# Varying a nanobody against the sulfur carrier protein ThiS

The target, ThiS from Pseudomonadota: MLIYVNGHTRTVPADCSVESLLQELGMAGQRVAVEVNQTVVPRGEHGRTRLEPDDRVEVIRAIGGG

The starting nanobody: QVQLVESGGGSAQPGGSLRLSCAVSGSISSIARMGWFRQAPGKQRELVARIERADDIANYADSVKGRFTISRDNGWNTVYLQSNSLKPEDSAVYYCNVSEVISETDGIEYYWGQGTQVTVSS

The two are predicted to dock like this:
């Protein structure tokens, strides 16, 4: 399925979670802020949050904390 | 209160140059990303250039690669866009954008400038 990550298109598997996306981006274990469609996805929800076609994901690495 | 003040816009001839500046002031604890977007009449706002503080790496839209250079001051309080080899297609309102990571739980805060007009003669 096609989604947008930081303004760029990306093809991901069906049933891709936010956690799986972060692993594909090489950001597993890093301190990041994640929003899906302008709604925050807290760190504890990454594994249970499933992405849908055309979702808009913003991922930014935190500064100073991590 | 966070304020973004853009400057350096104006008119240019094709092949000319402009240097845009955006100064960030106010109560902002940690800027994580700075960048420039632009919007021409009748078009959607598009990313021009963005720089990530975590690795100091810049990314550019394909339409400006090799012509535009994003940079920042040492304190991450001002972001610049050096716009060379300007084309009429670069005419747009240019917006400064700054992002702050509030936390992994509270997400991202976005700040936008009011925009500065860049006009390249045809």
């Amino acid at each position: 399925m096609l989604i947008y990550v930081n303004g760029h298109t990306r093809t991901v598997p069906a049933d891709c979670s936010v956690e799986s996306l972060l692993q594909e981006l090489g950001m597993a274990g890093q301190r990041v802020a994640v929003e899906v469609n302008q709604t925050v996805v807290p760190r504890g929800e990454h594994g249970r949050t499933r992405l849908e076609p055309d979702d808009r994901v913003e991922v930014i690495r935190a500064i100073g904390g991590g | 209160q966070v304020q973004l003040v853009e400057s350096g816009g104006g008119s240019a001839q094709p092949g000319g140059s402009l240097r845009l500046s955006c100064a960030v002031s106010g109560s902002i604890s940690s800027i994580a990303r700075m960048g420039w977007f632009r919007q021409a009449p009748g078009k959607q706002r598009e990313l021009v250039a963005r720089i990530e503080r975590a690795d100091d790496i810049a990314n550019y839209a394909d339409s400006v690669k090799g012509r535009f250079t994003i940079s920042r001051d040492n304190g991450w309080n001002t972001v610049y866009l050096q716009s060379n080899s300007l084309k009429p297609e670069d005419s747009a309102v240019y917006y400064c954008n700054v992002s702050e990571v509030i936390s992994e739980t509270d997400g991202i805060e976005y700040y936008w400038g009011q925009g500065t007009q860049v006009t390249v003669s045809s």

The site lay across two target strands, Val32 to Glu35 and Glu58 to Arg61, with nearby loops and the helix residue Arg43. It mixed charged side chains with nonpolar ones such as Ala33, Val40 and Ile60. Numbering is sequential along each chain and follows no antibody scheme.

All structures and binding outcomes here were computed, not measured. Each design was made from, and compared with, the best design so far.

## CDR3 and the strand carrying target Glu35

Taken on its own, D106G appeared binding-neutral in the prediction. Binder Asp106 had only grazed target Val40, and glycine also made little contact. Nearby, binder Glu104 lost its packing on target Arg31 and Arg43 and its hydrogen bond to the Val32 backbone, with no evident net cost. The change was not kept.

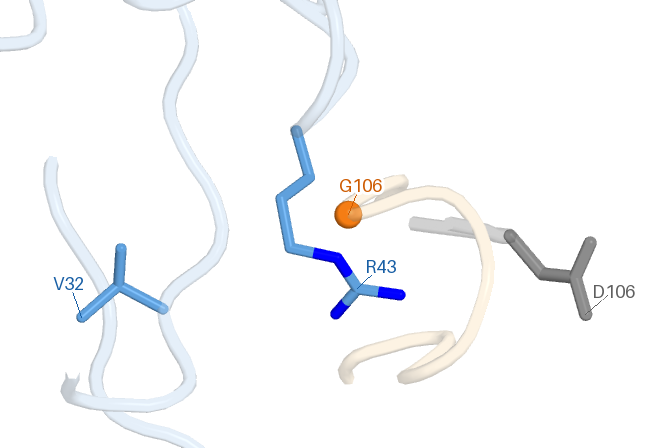
D106G near target Val32 and Arg43, with the old side chain gray, the new residue orange and target residues blue. Throughout, dashed lines are the polar contacts of just the one model drawn; only those that persist from model to model count as bonds in the text.

When it came to Y110G, predicted binding got worse. Binder Tyr110 had hydrogen-bonded to target Glu35, which a side-chain-free glycine cannot reproduce. The variant could not be placed reliably on the target, so that explanation is an inference.

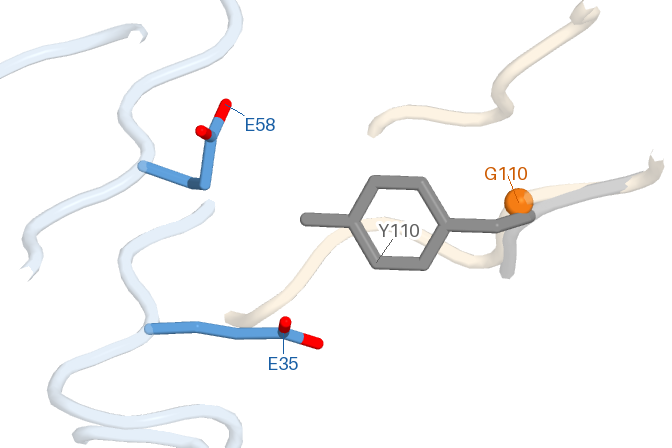
Y110G laid onto the earlier pose, beside target Glu35 and Glu58.

After V101Q/G107K, the predicted affinity was lower. Binder Val101 had rested on target Ala33, Ile60 and Ala62, while binder Gly107 skirted the surface. Polar glutamine may suit that nonpolar patch poorly, or lysine may need too much room, but the pose was uncertain and neither change was isolated.

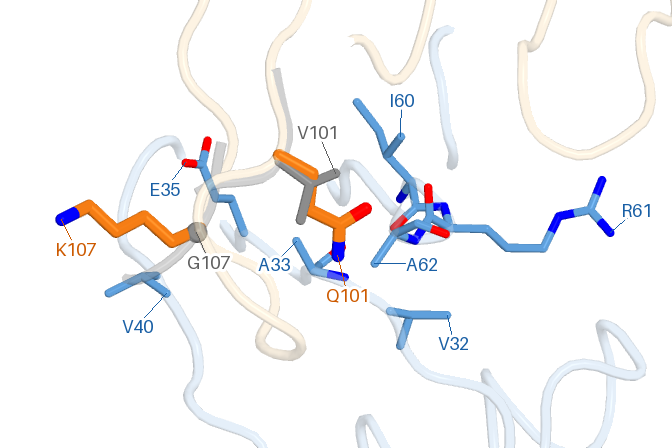
V101Q/G107K laid onto the earlier pose, with target Ala33, Glu35, Val40, Ile60 and Ala62.

## The binder loops and the site's charged residues

Taken together, A54L/E104L appeared to disfavor binding in the model. Binder Ala54 had packed against target Arg61, and binder Glu104 had formed a salt bridge with target Arg43. Leucine cannot keep that charge pair, but with no dependable pose, either change could have been responsible.

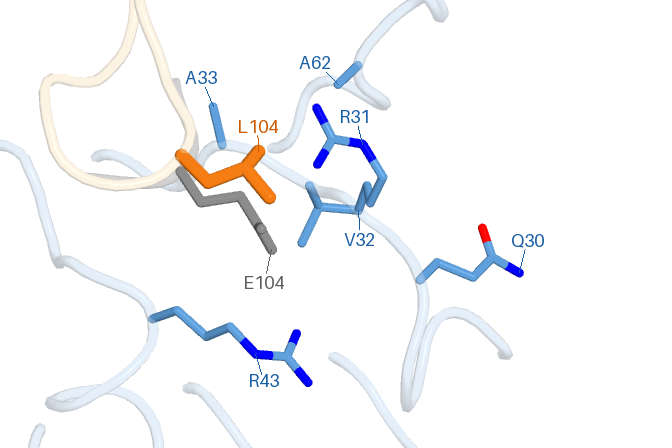
E104L near target Arg31, Val32 and Arg43.

With R33Y, modelled binding got worse. In CDR1, Arg33 had paired with target Glu58, hydrogen-bonded to the Val59 backbone and lain against Ile60. The new arrangement was unresolved, though losing a positive charge beside a glutamate is a plausible cost.

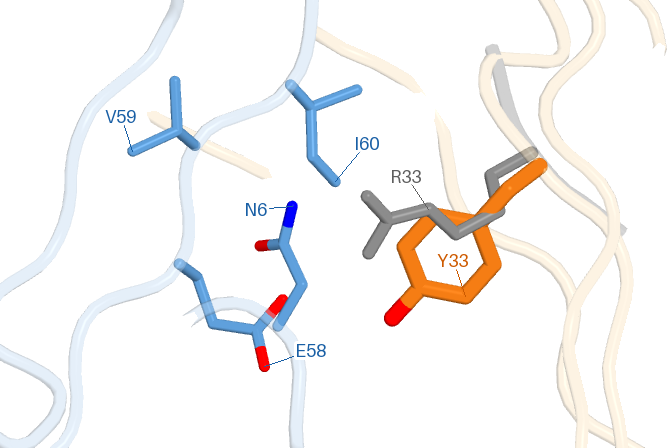
R33Y beside target Glu58, Val59 and Ile60.

After D55L/E104P, the computed affinity was lower. The changes removed the acids from two salt bridges, binder Asp55 with target Arg61 and binder Glu104 with target Arg43. Proline also restricts a loop's backbone. No trustworthy pose emerged, and these effects could not be separated.

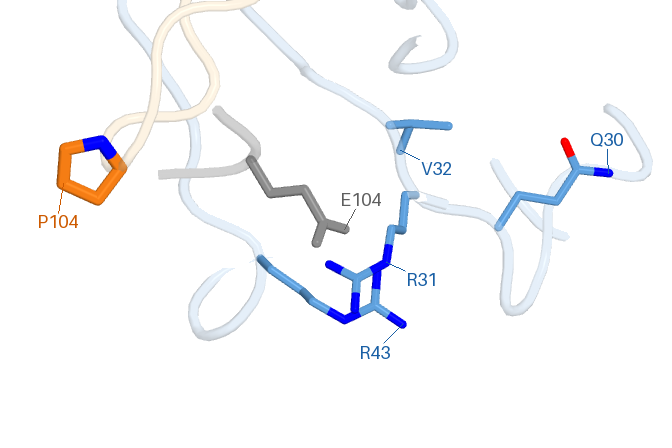
E104P laid onto the earlier pose, near target Arg31, Val32 and Arg43.

On its own, A54F was predicted to be binding-neutral and was not kept. Phenylalanine leaned on target Arg61 as alanine had, while binder Asp55 lost its salt bridge to that arginine. Any benefit from the larger ring may have been offset by this loss.

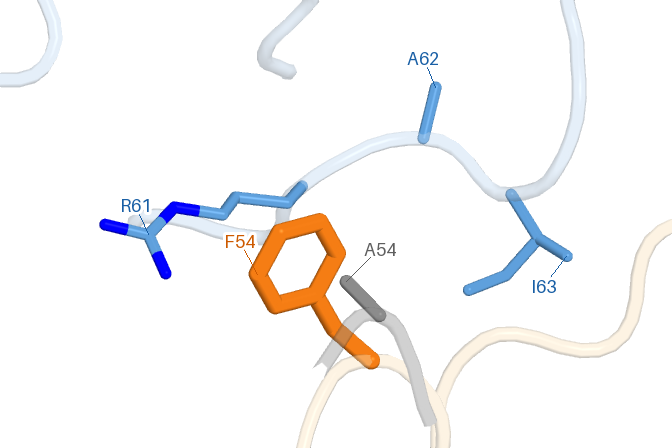
A54F beside target Arg61, Ala62 and Ile63.

As for G107F, predicted binding got worse. Binder Gly107 had sat just off target Ala33, Glu35 and Val40, and the variant's position was unclear. The loop may need glycine's small size or flexibility, which would also fit the earlier design containing G107K.

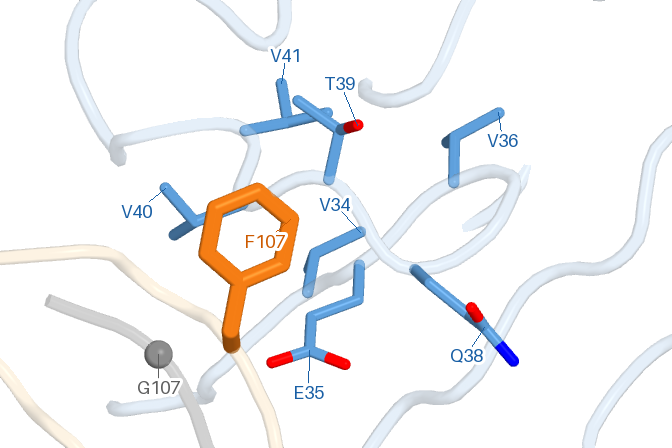
G107F laid onto the earlier pose, near target Glu35, Gln38 and Val40.

## CDR2 and the target stretch from Glu58 to Ile63

After E52H, the predicted affinity was far higher. Binder Glu52 had merely brushed target Ile60, whereas histidine packed against Asn6 and Ile60 and hydrogen-bonded to Glu58. Replacing an acid with a hydrogen-bond donor near that glutamate probably relieved repulsion.

The pose also shifted. Binder Arg33 gained a salt bridge to target Glu35, binder Arg50 met target Glu58, and binder Asn59 bonded to the target's Asn6 backbone. Losses included binder Arg33's bond to target Val59 and binder Asp55's salt bridge. E52H was carried forward.

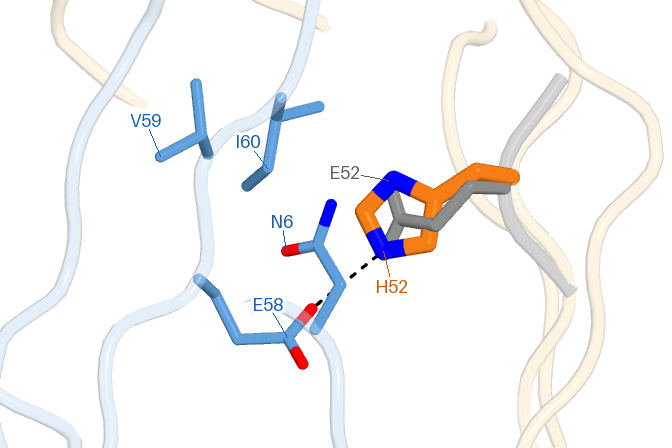
E52H with target Asn6, Glu58 and Ile60, the old binder laid onto the new pose.

Taken alone, R53L appeared to disfavor binding in the prediction. Binder Arg53 had packed against target Ile63, which leucine hardly reached. Arginine's long side chain can supply nonpolar contact, so reach may have mattered more than hydrophobicity.

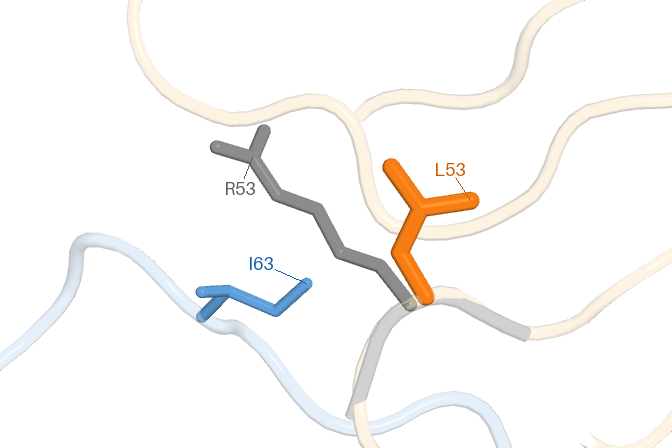
R53L beside target Ile63.

## CDR1 and the base of CDR3

When it came to I31G, modelled binding got far worse, and the complex was poorly defined. Binder Ile31 had made only glancing contact with target Ile63, so the contacts did not explain the result. It may have supported the shape of CDR1.

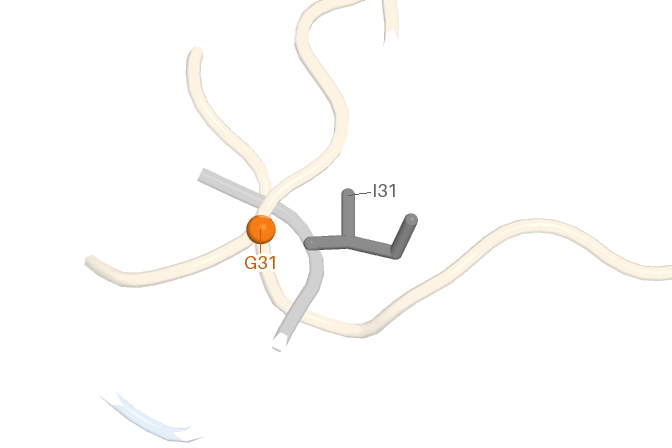
I31G, with no target residue close enough to be drawn.

After Y110K, the expected affinity was far lower. Lysine could in principle pair with target Glu35, the partner of binder Tyr110, yet no convincing pose was found. Together with Y110G, this suggested a need for tyrosine's ring and positioned hydroxyl that charge alone could not meet.

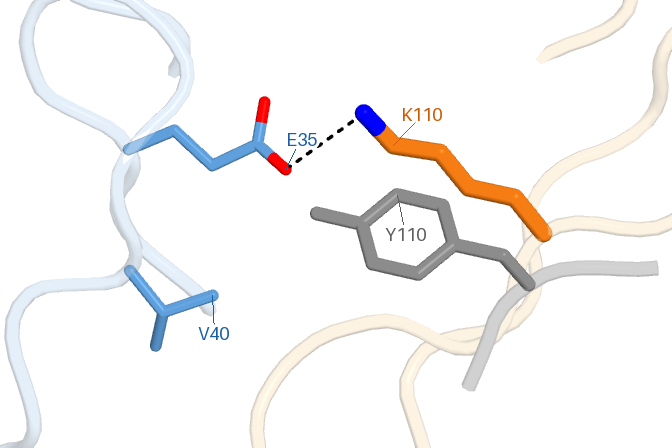
Y110K near target Glu35 and Val40.

## Around target Asn6, Glu58 and Arg43

Taken on its own, I57W was predicted to favor binding. Binder Ile57 had scarcely met target His8. Tryptophan spread over target Asn6, Gly7 and Glu58 and hydrogen-bonded to the Asn6 backbone, so its broad ring and donor group probably suited this loop. Binder His52 and Asn59 gained contacts with target Glu58, while binder Arg50 lost its packing there and Asn59 released the loop. I57W joined E52H in the best design so far.

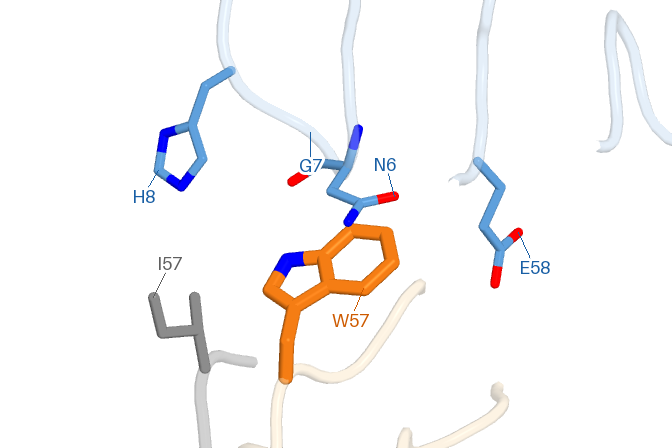
I57W with target Asn6, Gly7, His8 and Glu58.

With S103V/D106G, predicted binding got better, and both changes were kept. Binder Ser103 had only skimmed target Arg31 and Arg43, but valine packed against Arg31 and bonded through its backbone to Arg43. Binder Val101 also regained contact with target Ile60.

By this stage, binder Asp106 had been packing against target Val32 and Arg43 and forming a salt bridge with the latter, and glycine left only light contact. Added flexibility may have let the loop settle. The earlier D106G design had different surroundings, so it could not assign the credit here.

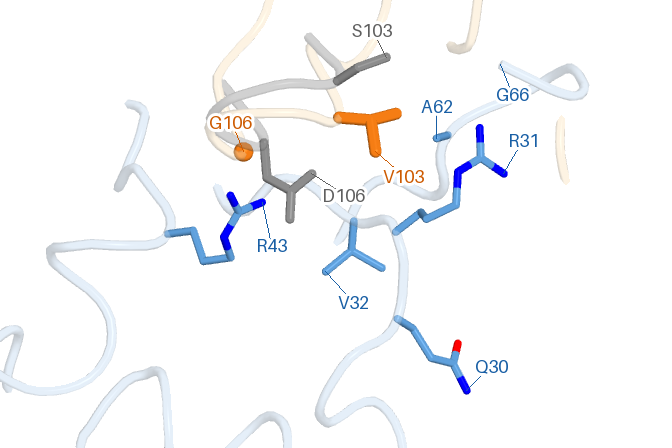
S103V/D106G near target Arg31, Val32 and Arg43.

After H52I, the computed affinity was far lower. Isoleucine could not keep histidine's hydrogen bond to target Glu58 and sat only loosely against Glu58 and Ile60. Binder Leu47 also lost contact with target Gln38. Removing the original acid therefore seemed insufficient, and histidine's shape and bonding probably contributed too.

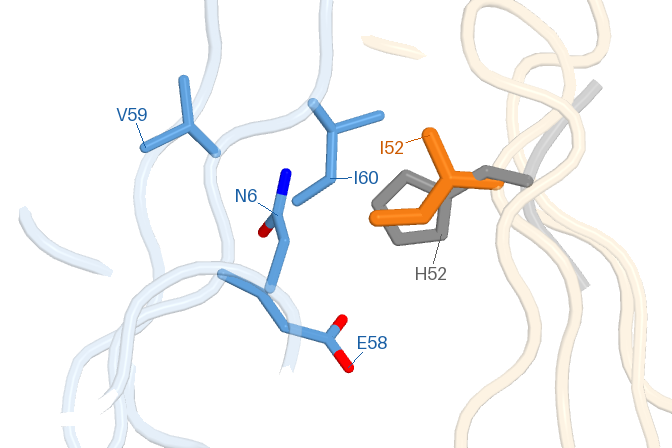
H52I beside target Asn6, Glu58 and Ile60.

By itself, G106Y appeared to disfavor binding in the model. Tyrosine packed against target Val32 and Arg43 and bonded to the Gln30 backbone, but binder Val103 lost its backbone bond to target Arg43. The added bulk may have disturbed a more useful loop arrangement.

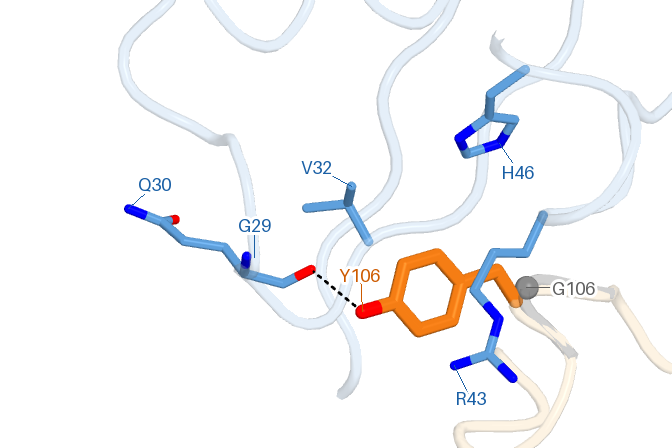
G106Y near target Gln30, Val32 and Arg43.

## The whole interface

The best design overall carried E52H/I57W/S103V/D106G. It was predicted to bind far better than the start, with a confidently modelled interface.

Its sequence: QVQLVESGGGSAQPGGSLRLSCAVSGSISSIARMGWFRQAPGKQRELVARIHRADDWANYADSVKGRFTISRDNGWNTVYLQSNSLKPEDSAVYYCNVSEVIVETGGIEYYWGQGTQVTVSS

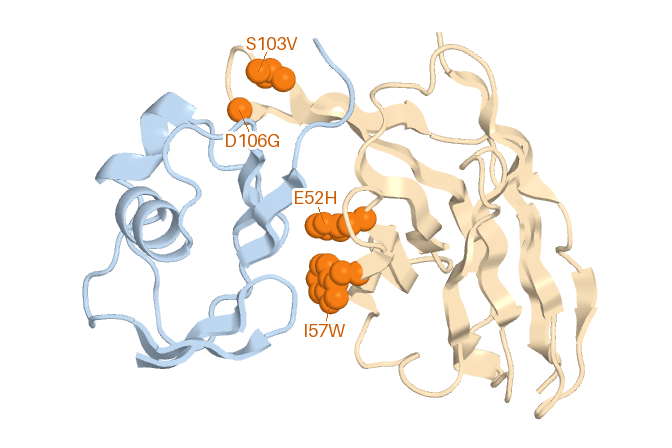
The final complex, with the target pale blue, the binder pale orange and the changed side chains as orange spheres.

The predictions favor a binder that meets target Glu35 and Glu58 with positive charges and hydrogen-bond donors, here Arg33, Arg50, His52, Asn59 and Tyr110. Around this center, they favor nonpolar binder Val101 and Ile108 over target Ala33, a broad Trp57 against the target's Asn6 loop, and a long Arg53 reaching target Ile63. At target Arg43, they favor backbone hydrogen bonds from binder residues 103 to 105, in a loop carrying Val103 and Gly106.

They disfavor glutamate or isoleucine at binder position 52, aromatic bulk at 106 or 107, glycine at 31, and the tested replacements of Arg33, Arg53 and Tyr110. Extra contact alone did not ensure better predicted binding, so each change should also be judged by what its neighbors lose.